# Side-chain swaps in a nanobody against YbeY

Our target was the endoribonuclease YbeY from Actinomycetota, possibly a single domain of it: MFVADEQSEVDIPVDHYGALSRYVLETEGVTGDVEFALLFVDEPVMADLNQTHMGKSGPTDVLAFPIDDDLGQVGRSPDGGSRRPATRDPVAMPGPRLLGDVVVCPTVASSNAAGNKGSYPHHDGSTRAEIDLLVVHGILHVLGHDHAEPGEEAIMKAAERRLLDGFAQRSGGDSR

Our starting binder was this nanobody: EVQLVESGGGLVQAGGSLRLSCVASGITFSSGYMAWYRQPPGNERDWVATIGIFFKKYADSVKGRFTVSRDNAKNTLYLQMNSLEPEDTATYYCWDYKGRIWGQGTLVTVSS

Structure prediction before any mutation:
Amino acid sequence: MFVADEQSEVDIPVDHYGALSRYVLETEGVTGDVEFALLFVDEPVMADLNQTHMGKSGPTDVLAFPIDDDLGQVGRSPDGGSRRPATRDPVAMPGPRLLGDVVVCPTVASSNAAGNKGSYPHHDGSTRAEIDLLVVHGILHVLGHDHAEPGEEAIMKAAERRLLDGFAQRSGGDSR
Amino acid sequence: EVQLVESGGGLVQAGGSLRLSCVASGITFSSGYMAWYRQPPGNERDWVATIGIFFKKYADSVKGRFTVSRDNAKNTLYLQMNSLEPEDTATYYCWDYKGRIWGQGTLVTVSS
């Protein structure tokens, strides 16, 4: 697993997001030697990725790149489309188990944070709370979750809440 | 139309070096995972190295000797091969995970 901060507009505690990502993967049953990357980028880089992969101008808050998916954007607002699970066929190629990449634009996340207050019970409208959500959201898409259908959206939001709550308790945050 | 074209193979003495190139045409190259595979004569295709947007990974047999890299502006994937051994003799292929396509291959022969 690889986590990198490639922007300077928002303070990113890289160790926190490494721990969050590991927790999500482990809790979702991802075991063994797997490759996953999380990157924080500025608006110009995100705009380039968004245009290249989604054909849309401007930056977005998060993109996910599952290893075997032709669509890379998963933003908080649904754009439609379906995802293939990372392990959907039984034919495996030799080499490492590759999951994919998640790319977050903290500047866009910061702009959206107050408007997304309450998206999960302890989302206080802060940039940290929004980025936590976007990281979990992106990883779930890399793992093959989707929110194109109303039932899938509800399942994905419940998984996000469960993971965010579980991580807060595990990391020694004693909200009790 | 998407194509991958490998080059840089040839005959080299053991202990020598080669640099392979894989040029992509017809798509933007920057988006995902690319890999090098090799097929030794009479054997199955083996994984050599993978490069993602942000990471590199190598088969144990080539760690410390081979380096994968890419130049997204030139749509080119590279494999620098150092300290070559006769067991590295194979046809080398590049692979694009997103497009699910192979290159034509380039033959590397390492003589003892």

The site combined a strand surface bearing Glu35, Leu39, Phe65 and Asp101, a helical edge with Thr52 and His53, and loops carrying Ile67, Asp68 and Met93 through Leu98. The nanobody's CDR2 lay against the strands, Tyr33 in CDR1 hydrogen-bonded to target Asp101, and Tyr97 in CDR3 joined framework aromatics against the loops.

Every structure and binding effect here came from computation, with nothing measured. Residues are numbered sequentially along each chain, without an antibody scheme. Each candidate was made from the best design so far, the parent sequence.

## 1. S30Q and F54Y

Against the parent sequence, S30Q with F54Y was predicted to be equivalent. Gln30 gained a backbone hydrogen bond with target His53, while Tyr54 kept target Leu39 but lost Asp101 and Val103. Gain and loss may have cancelled, and neither swap was kept.

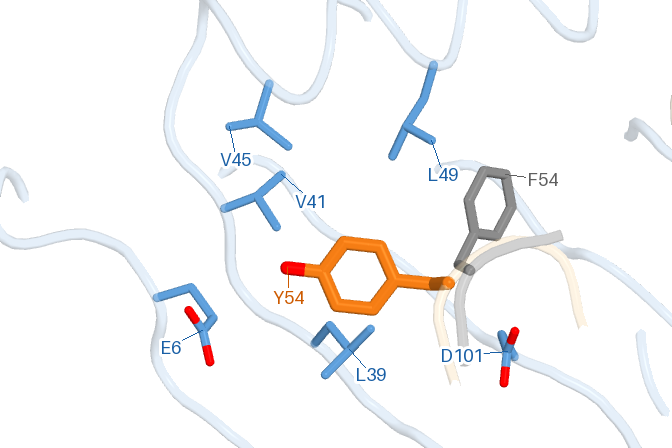
F54Y near target Leu39, Leu49 and Asp101, with the old binder overlaid on the new pose (old side chain gray, new orange, target residues blue). Only one of the repeated predictions is pictured each time, with dashes for its possible hydrogen bonds; some don't hold up in repeat predictions, and the text doesn't count them.

## 2. F55W and R100K

What F55W and R100K did to predicted binding was improve it. Phe55 had rested against target Glu35 and Leu98. Trp55 kept Leu98 and hydrogen-bonded to Asp101, which a phenyl ring, lacking the indole NH, cannot do. Arg100 had grazed target Asp68 and Asp89, and Lys100 found no steady partner here. Tryptophan seemed the likelier contributor, and both swaps went forward.

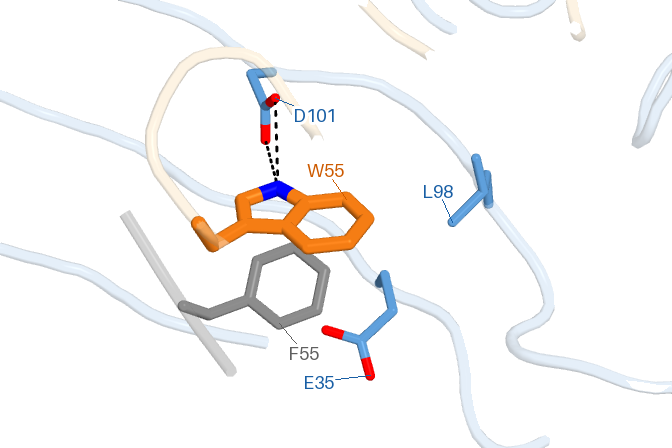
F55W beside target Glu35, Leu98 and Asp101.

## 3. W55Q and Y97L

The consequence of W55Q with Y97L was greatly weakened predicted binding. Trp55 had touched target Leu98 and Asp101, and Tyr97 had covered Ile67 and Leu98. The candidate could not be placed reliably, perhaps because both rings around that leucine were gone, and it was dropped.

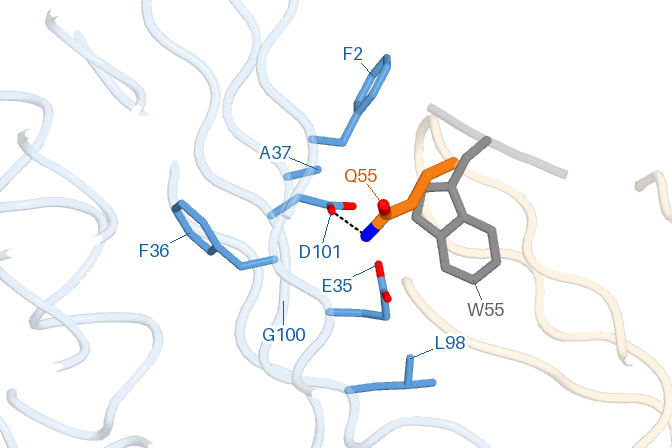
W55Q with target Glu35, Leu98 and Asp101.

## 4. I53A and Y97S

With I53A and Y97S made, recognition of the target was expected to deteriorate sharply. Ile53 had leaned on target Phe65, and Tyr97 on Ile67 and Leu98. No trustworthy arrangement emerged; the smaller side chains presumably left those hydrophobic surfaces uncovered. The parent sequence stayed.

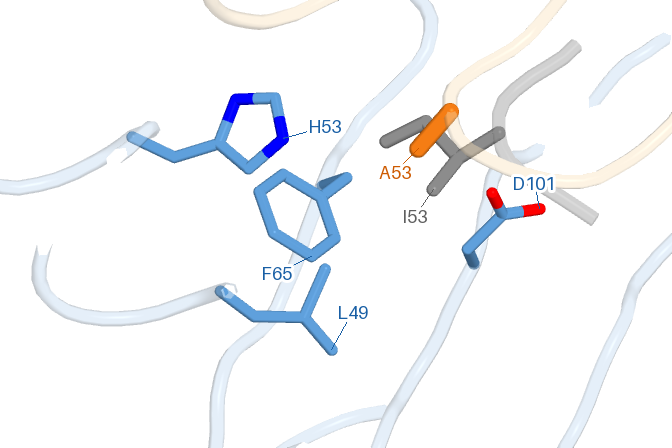
I53A near target Leu49, His53 and Phe65.

## 5. Y33M and Y97N

Upon Y33M and Y97N, the complex was predicted to form far less readily. Tyr33 had contacted target Phe65, Ile67 and Asp101, making hydrogen bonds that methionine is poorly suited to replace. Asn97 also meant losing a ring, so the blame could not be divided. The candidate had no dependable pose and was discarded.

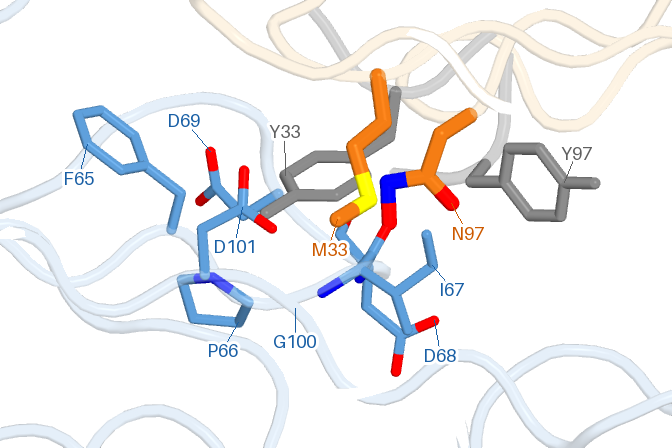
Y33M and Y97N among target Phe65, Ile67 and Asp101.

## 6. F29I and S31L

Set against the parent sequence, F29I with S31L was computed to be better. Ser31 had only brushed target His53, whereas Leu31 settled against Thr52 and His53, plausibly through its longer nonpolar reach. Position 29 made no lasting target contact either way, and Tyr97 lost touch with target Ile67. Both swaps entered the parent sequence.

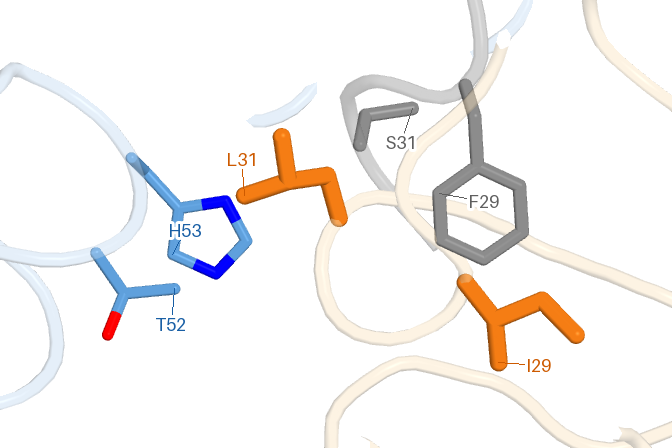
S31L and F29I with target Thr52 and His53.

## 7. L31G and F54L

What L31G and F54L did to modelled binding was essentially nothing. Gly31 gave up most contact with the target helix, and Leu54 kept target Leu39 and Leu49 but lost Phe65, Asp101 and Val103. Binder Trp47 and Lys57 also lost some packing. New contacts from Tyr33 and Trp55 to target Asp101 may have compensated. Neither swap was retained.

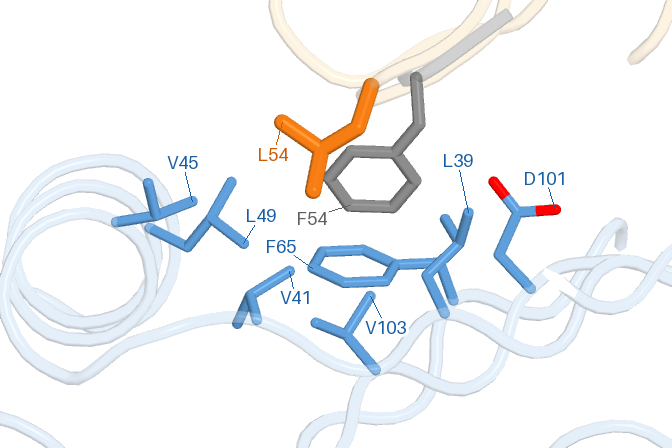
F54L among target Leu39, Leu49, Phe65 and Val103.

## 8. L31E and Y97N

The result of L31E with Y97N was much weaker predicted binding. Leu31 had lain against target Thr52 and His53, and Tyr97 against Leu98; their replacements could not be located with confidence. Since position 31 had just tolerated glycine, suspicion fell on the missing tyrosine, although the new charge might also have hurt. The parent sequence stood.

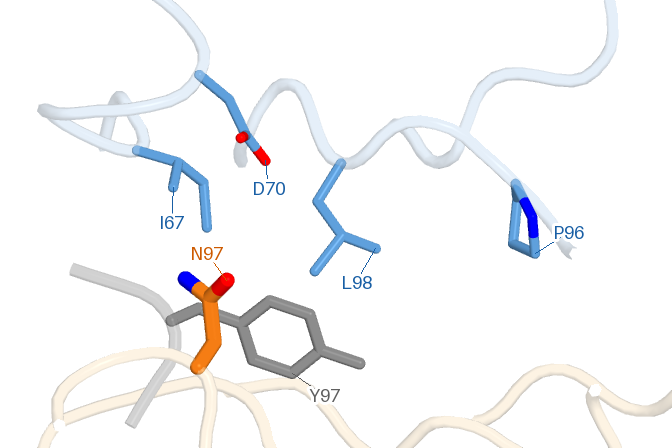
Y97N near target Ile67, Pro96 and Leu98.

## 9. K57G and W95F

Once K57G and W95F were made, recognition was expected to deteriorate. Gly57 forfeited the salt bridge from Lys57 to target Glu35, while Phe95 still touched target Met93 as tryptophan had. The lost charge pair was the simplest explanation, though Trp47 also slipped off target Pro94. The candidate was set aside.

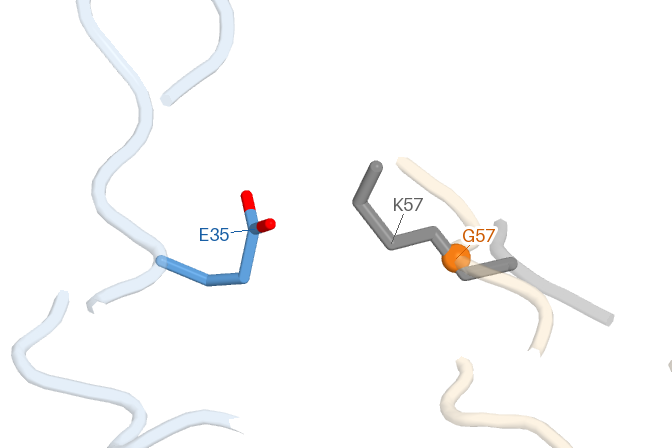
K57G beside target Glu35.

## 10. T50S and K100E

After T50S and K100E, the modelled complex formed less readily. In the parent sequence, Lys100 by now made a salt bridge to target Asp68; Glu100 lost it and may have been repelled. Ser50 also gave up threonine's light contact with target Pro96 and Leu98. Both swaps were dropped.

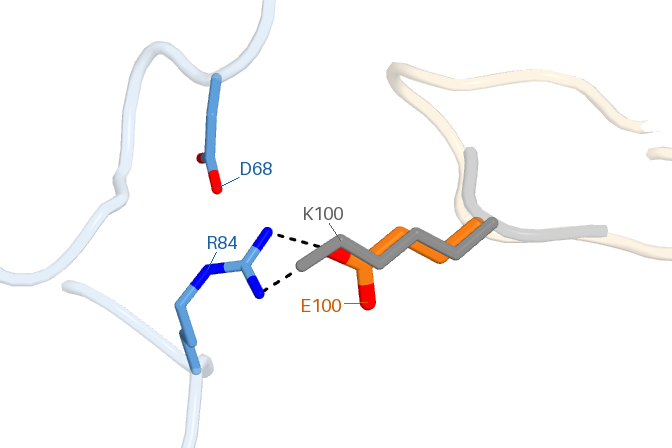
K100E with target Asp68 and Arg84.

## 11. T50D and I53P

Compared with the parent sequence, T50D with I53P was predicted to be far worse. Where Thr50 had skimmed target Pro96 and Leu98, Asp50 put a negative charge near Glu35. Pro53 lost isoleucine's contact with target Phe65 and only grazed Asp101. Repulsion and a constrained CDR2 backbone were both plausible causes, and the candidate went no further.

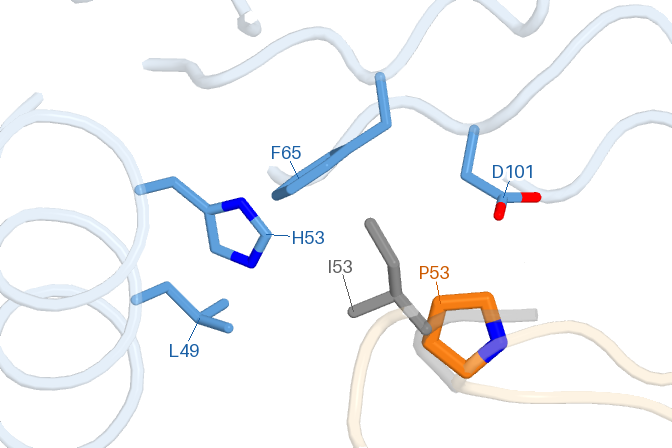
I53P near target Phe65 and Asp101.

## 12. F54L and K100R

What F54L and K100R did to computed binding was leave it about the same. Leu54 again held only target Leu39 and Leu49. Arg100 traded the salt bridge for glancing contact with target Asp68 and Leu71, suggesting that the bridge was dispensable, though Trp55 newly reached target Phe2. The parent sequence was unchanged.

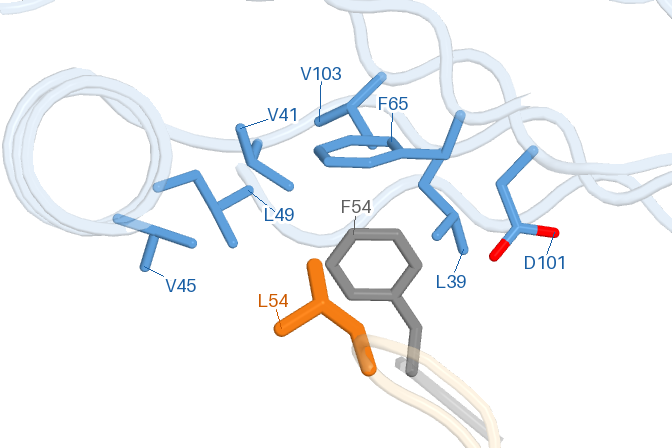
F54L with target Leu39, Leu49 and Val103.

## 13. Y97L and K98M

The consequence of Y97L with K98M was a large predicted loss of binding. Tyr97 had covered target Leu98, while binder Lys98 only skirted Pro66, Ile67 and Asp69. Like every candidate lacking Tyr97, this one had no reliable placement and was rejected. Hydrophobicity alone apparently could not replace the tyrosine.

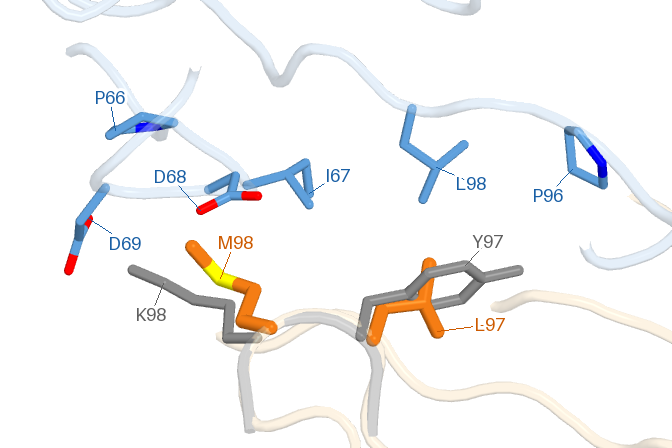
K98M and Y97L overlaid on the earlier design's pose, near target Pro66, Ile67 and Leu98.

## 14. S30E and G99A

With S30E and G99A in place, recognition was expected to improve greatly. Ser30 had hovered near target Thr52 and His53, and the longer Glu30 rested against Thr52. Neither Gly99 nor Ala99 engaged the target steadily. Alanine may have stiffened CDR3, but the contacts did not explain so large a gain. Both swaps were carried forward.

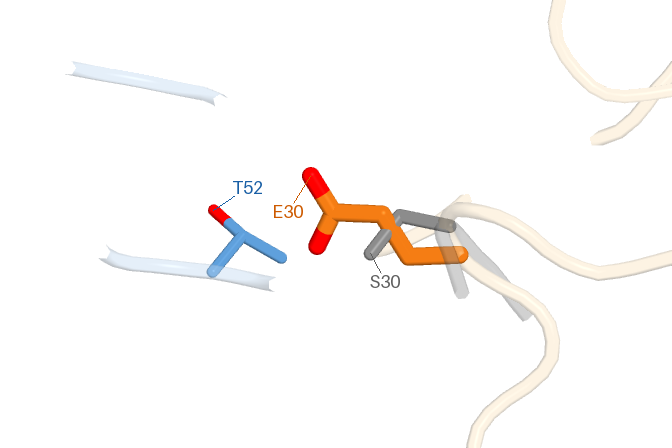
S30E beside target Thr52.

## 15. F54W and K100H

Upon F54W and K100H, the complex was predicted to form much less readily. Phe54 had fitted among target Leu39, Leu49, Asp101 and Val103; Trp54, perhaps too bulky, kept only Leu39. His100 lost the bridge to target Asp68, and Glu30 left target Thr52. Neither swap survived.

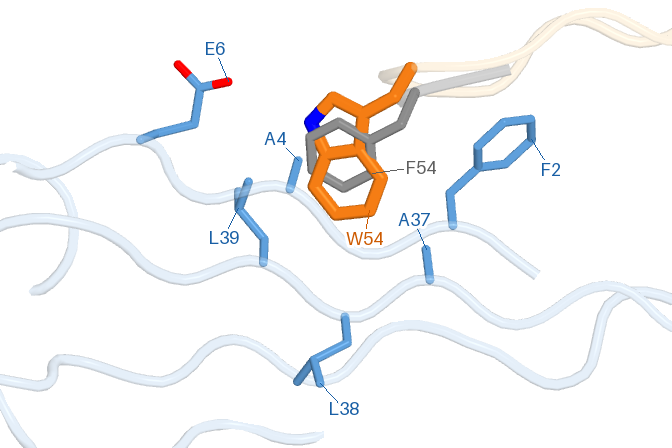
F54W near target Phe2, Ala37 and Leu39, with the old binder overlaid on the new pose.

## 16. T50F and A99Y

Relative to the parent sequence, T50F with A99Y was computed to be far worse. Thr50 had nestled against target Pro96 and Leu98, but Phe50 touched only Leu98, which binder Tyr33 now lost. That suggested crowding. Tyr99, like alanine, found no steady partner, though it may have disturbed CDR3. The parent sequence remained.

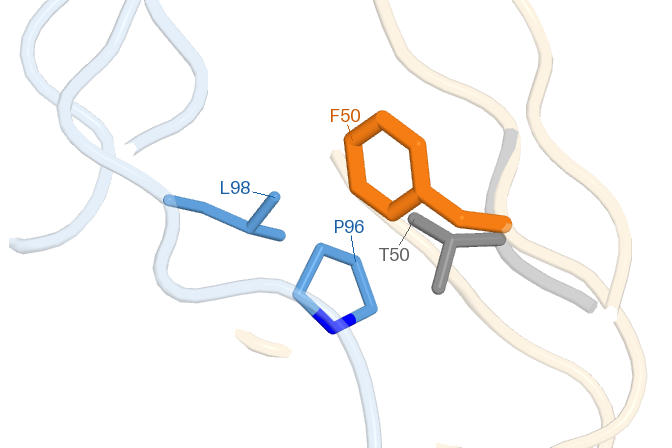
T50F with target Pro96 and Leu98.

## 17. L31Y and K100R

The effect of L31Y with K100R was sharply weakened predicted binding. Tyr31 kept target Thr52, exchanged His53 for Leu49 and hydrogen-bonded to Asp48. Meanwhile Arg100 lost the bridge to target Asp68, and binder Glu30, Trp47 and Phe54 each shed contact. Arginine had been tolerated before, so the large ring more likely unsettled the interface. The candidate was dropped.

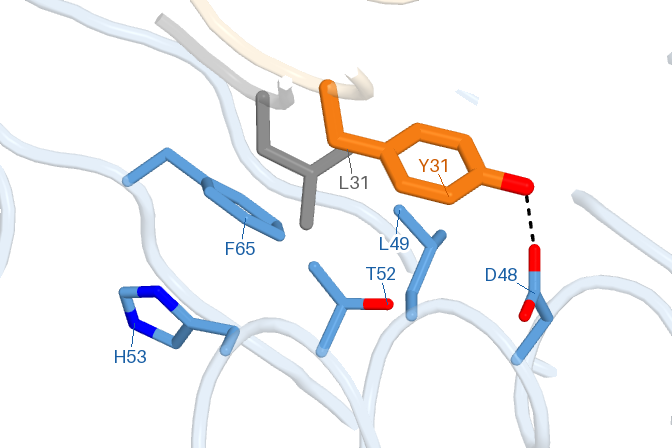
L31Y among target Asp48, Leu49, Thr52 and His53.

## What this target wanted

The best design was candidate 14, carrying F29I, S30E, S31L, F55W, G99A and R100K: EVQLVESGGGLVQAGGSLRLSCVASGITIELGYMAWYRQPPGNERDWVATIGIFWKKYADSVKGRFTVSRDNAKNTLYLQMNSLEPEDTATYYCWDYKAKIWGQGTLVTVSS

It was predicted to bind far better than the start, with moderate confidence in its interface.

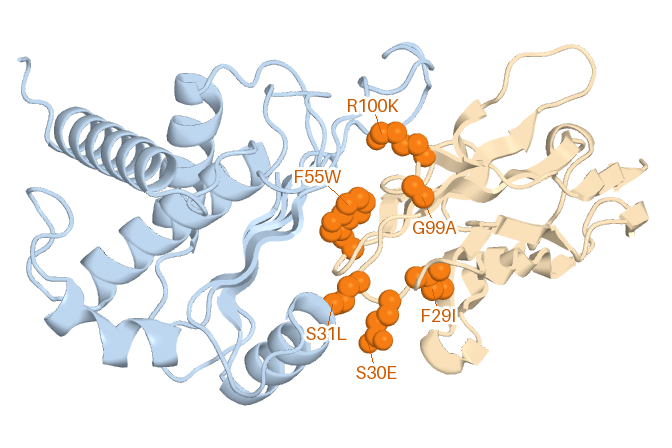
The final complex, with the target pale blue, the binder pale orange and side chains that differ from the start as orange spheres.

So what can we take away? Swaps always came in pairs, so lessons about single positions remain inferences. The predictions favored an aromatic center on the binder: Tyr97 against target Leu98 most consistently, with Tyr33 and Trp55 hydrogen-bonding to Asp101. Around it they favored Ile53 on target Phe65, Lys57 paired with target Glu35, and a compact threonine at position 50. Binder Tyr37, Trp47, Trp95 and Trp102 covered the target loop from Met93 to Pro96, though only Trp95 was varied.

At the binder's edges, the predictions favored Glu30 together with Ala99, phenylalanine or leucine at 54, and lysine or arginine at 100. Leucine suited position 31, where glycine was also tolerated. They argued against replacing Tyr97, against acids at 50 or 100, against alanine or proline at 53, and against added aromatic bulk at 31, 50, 54 or 99.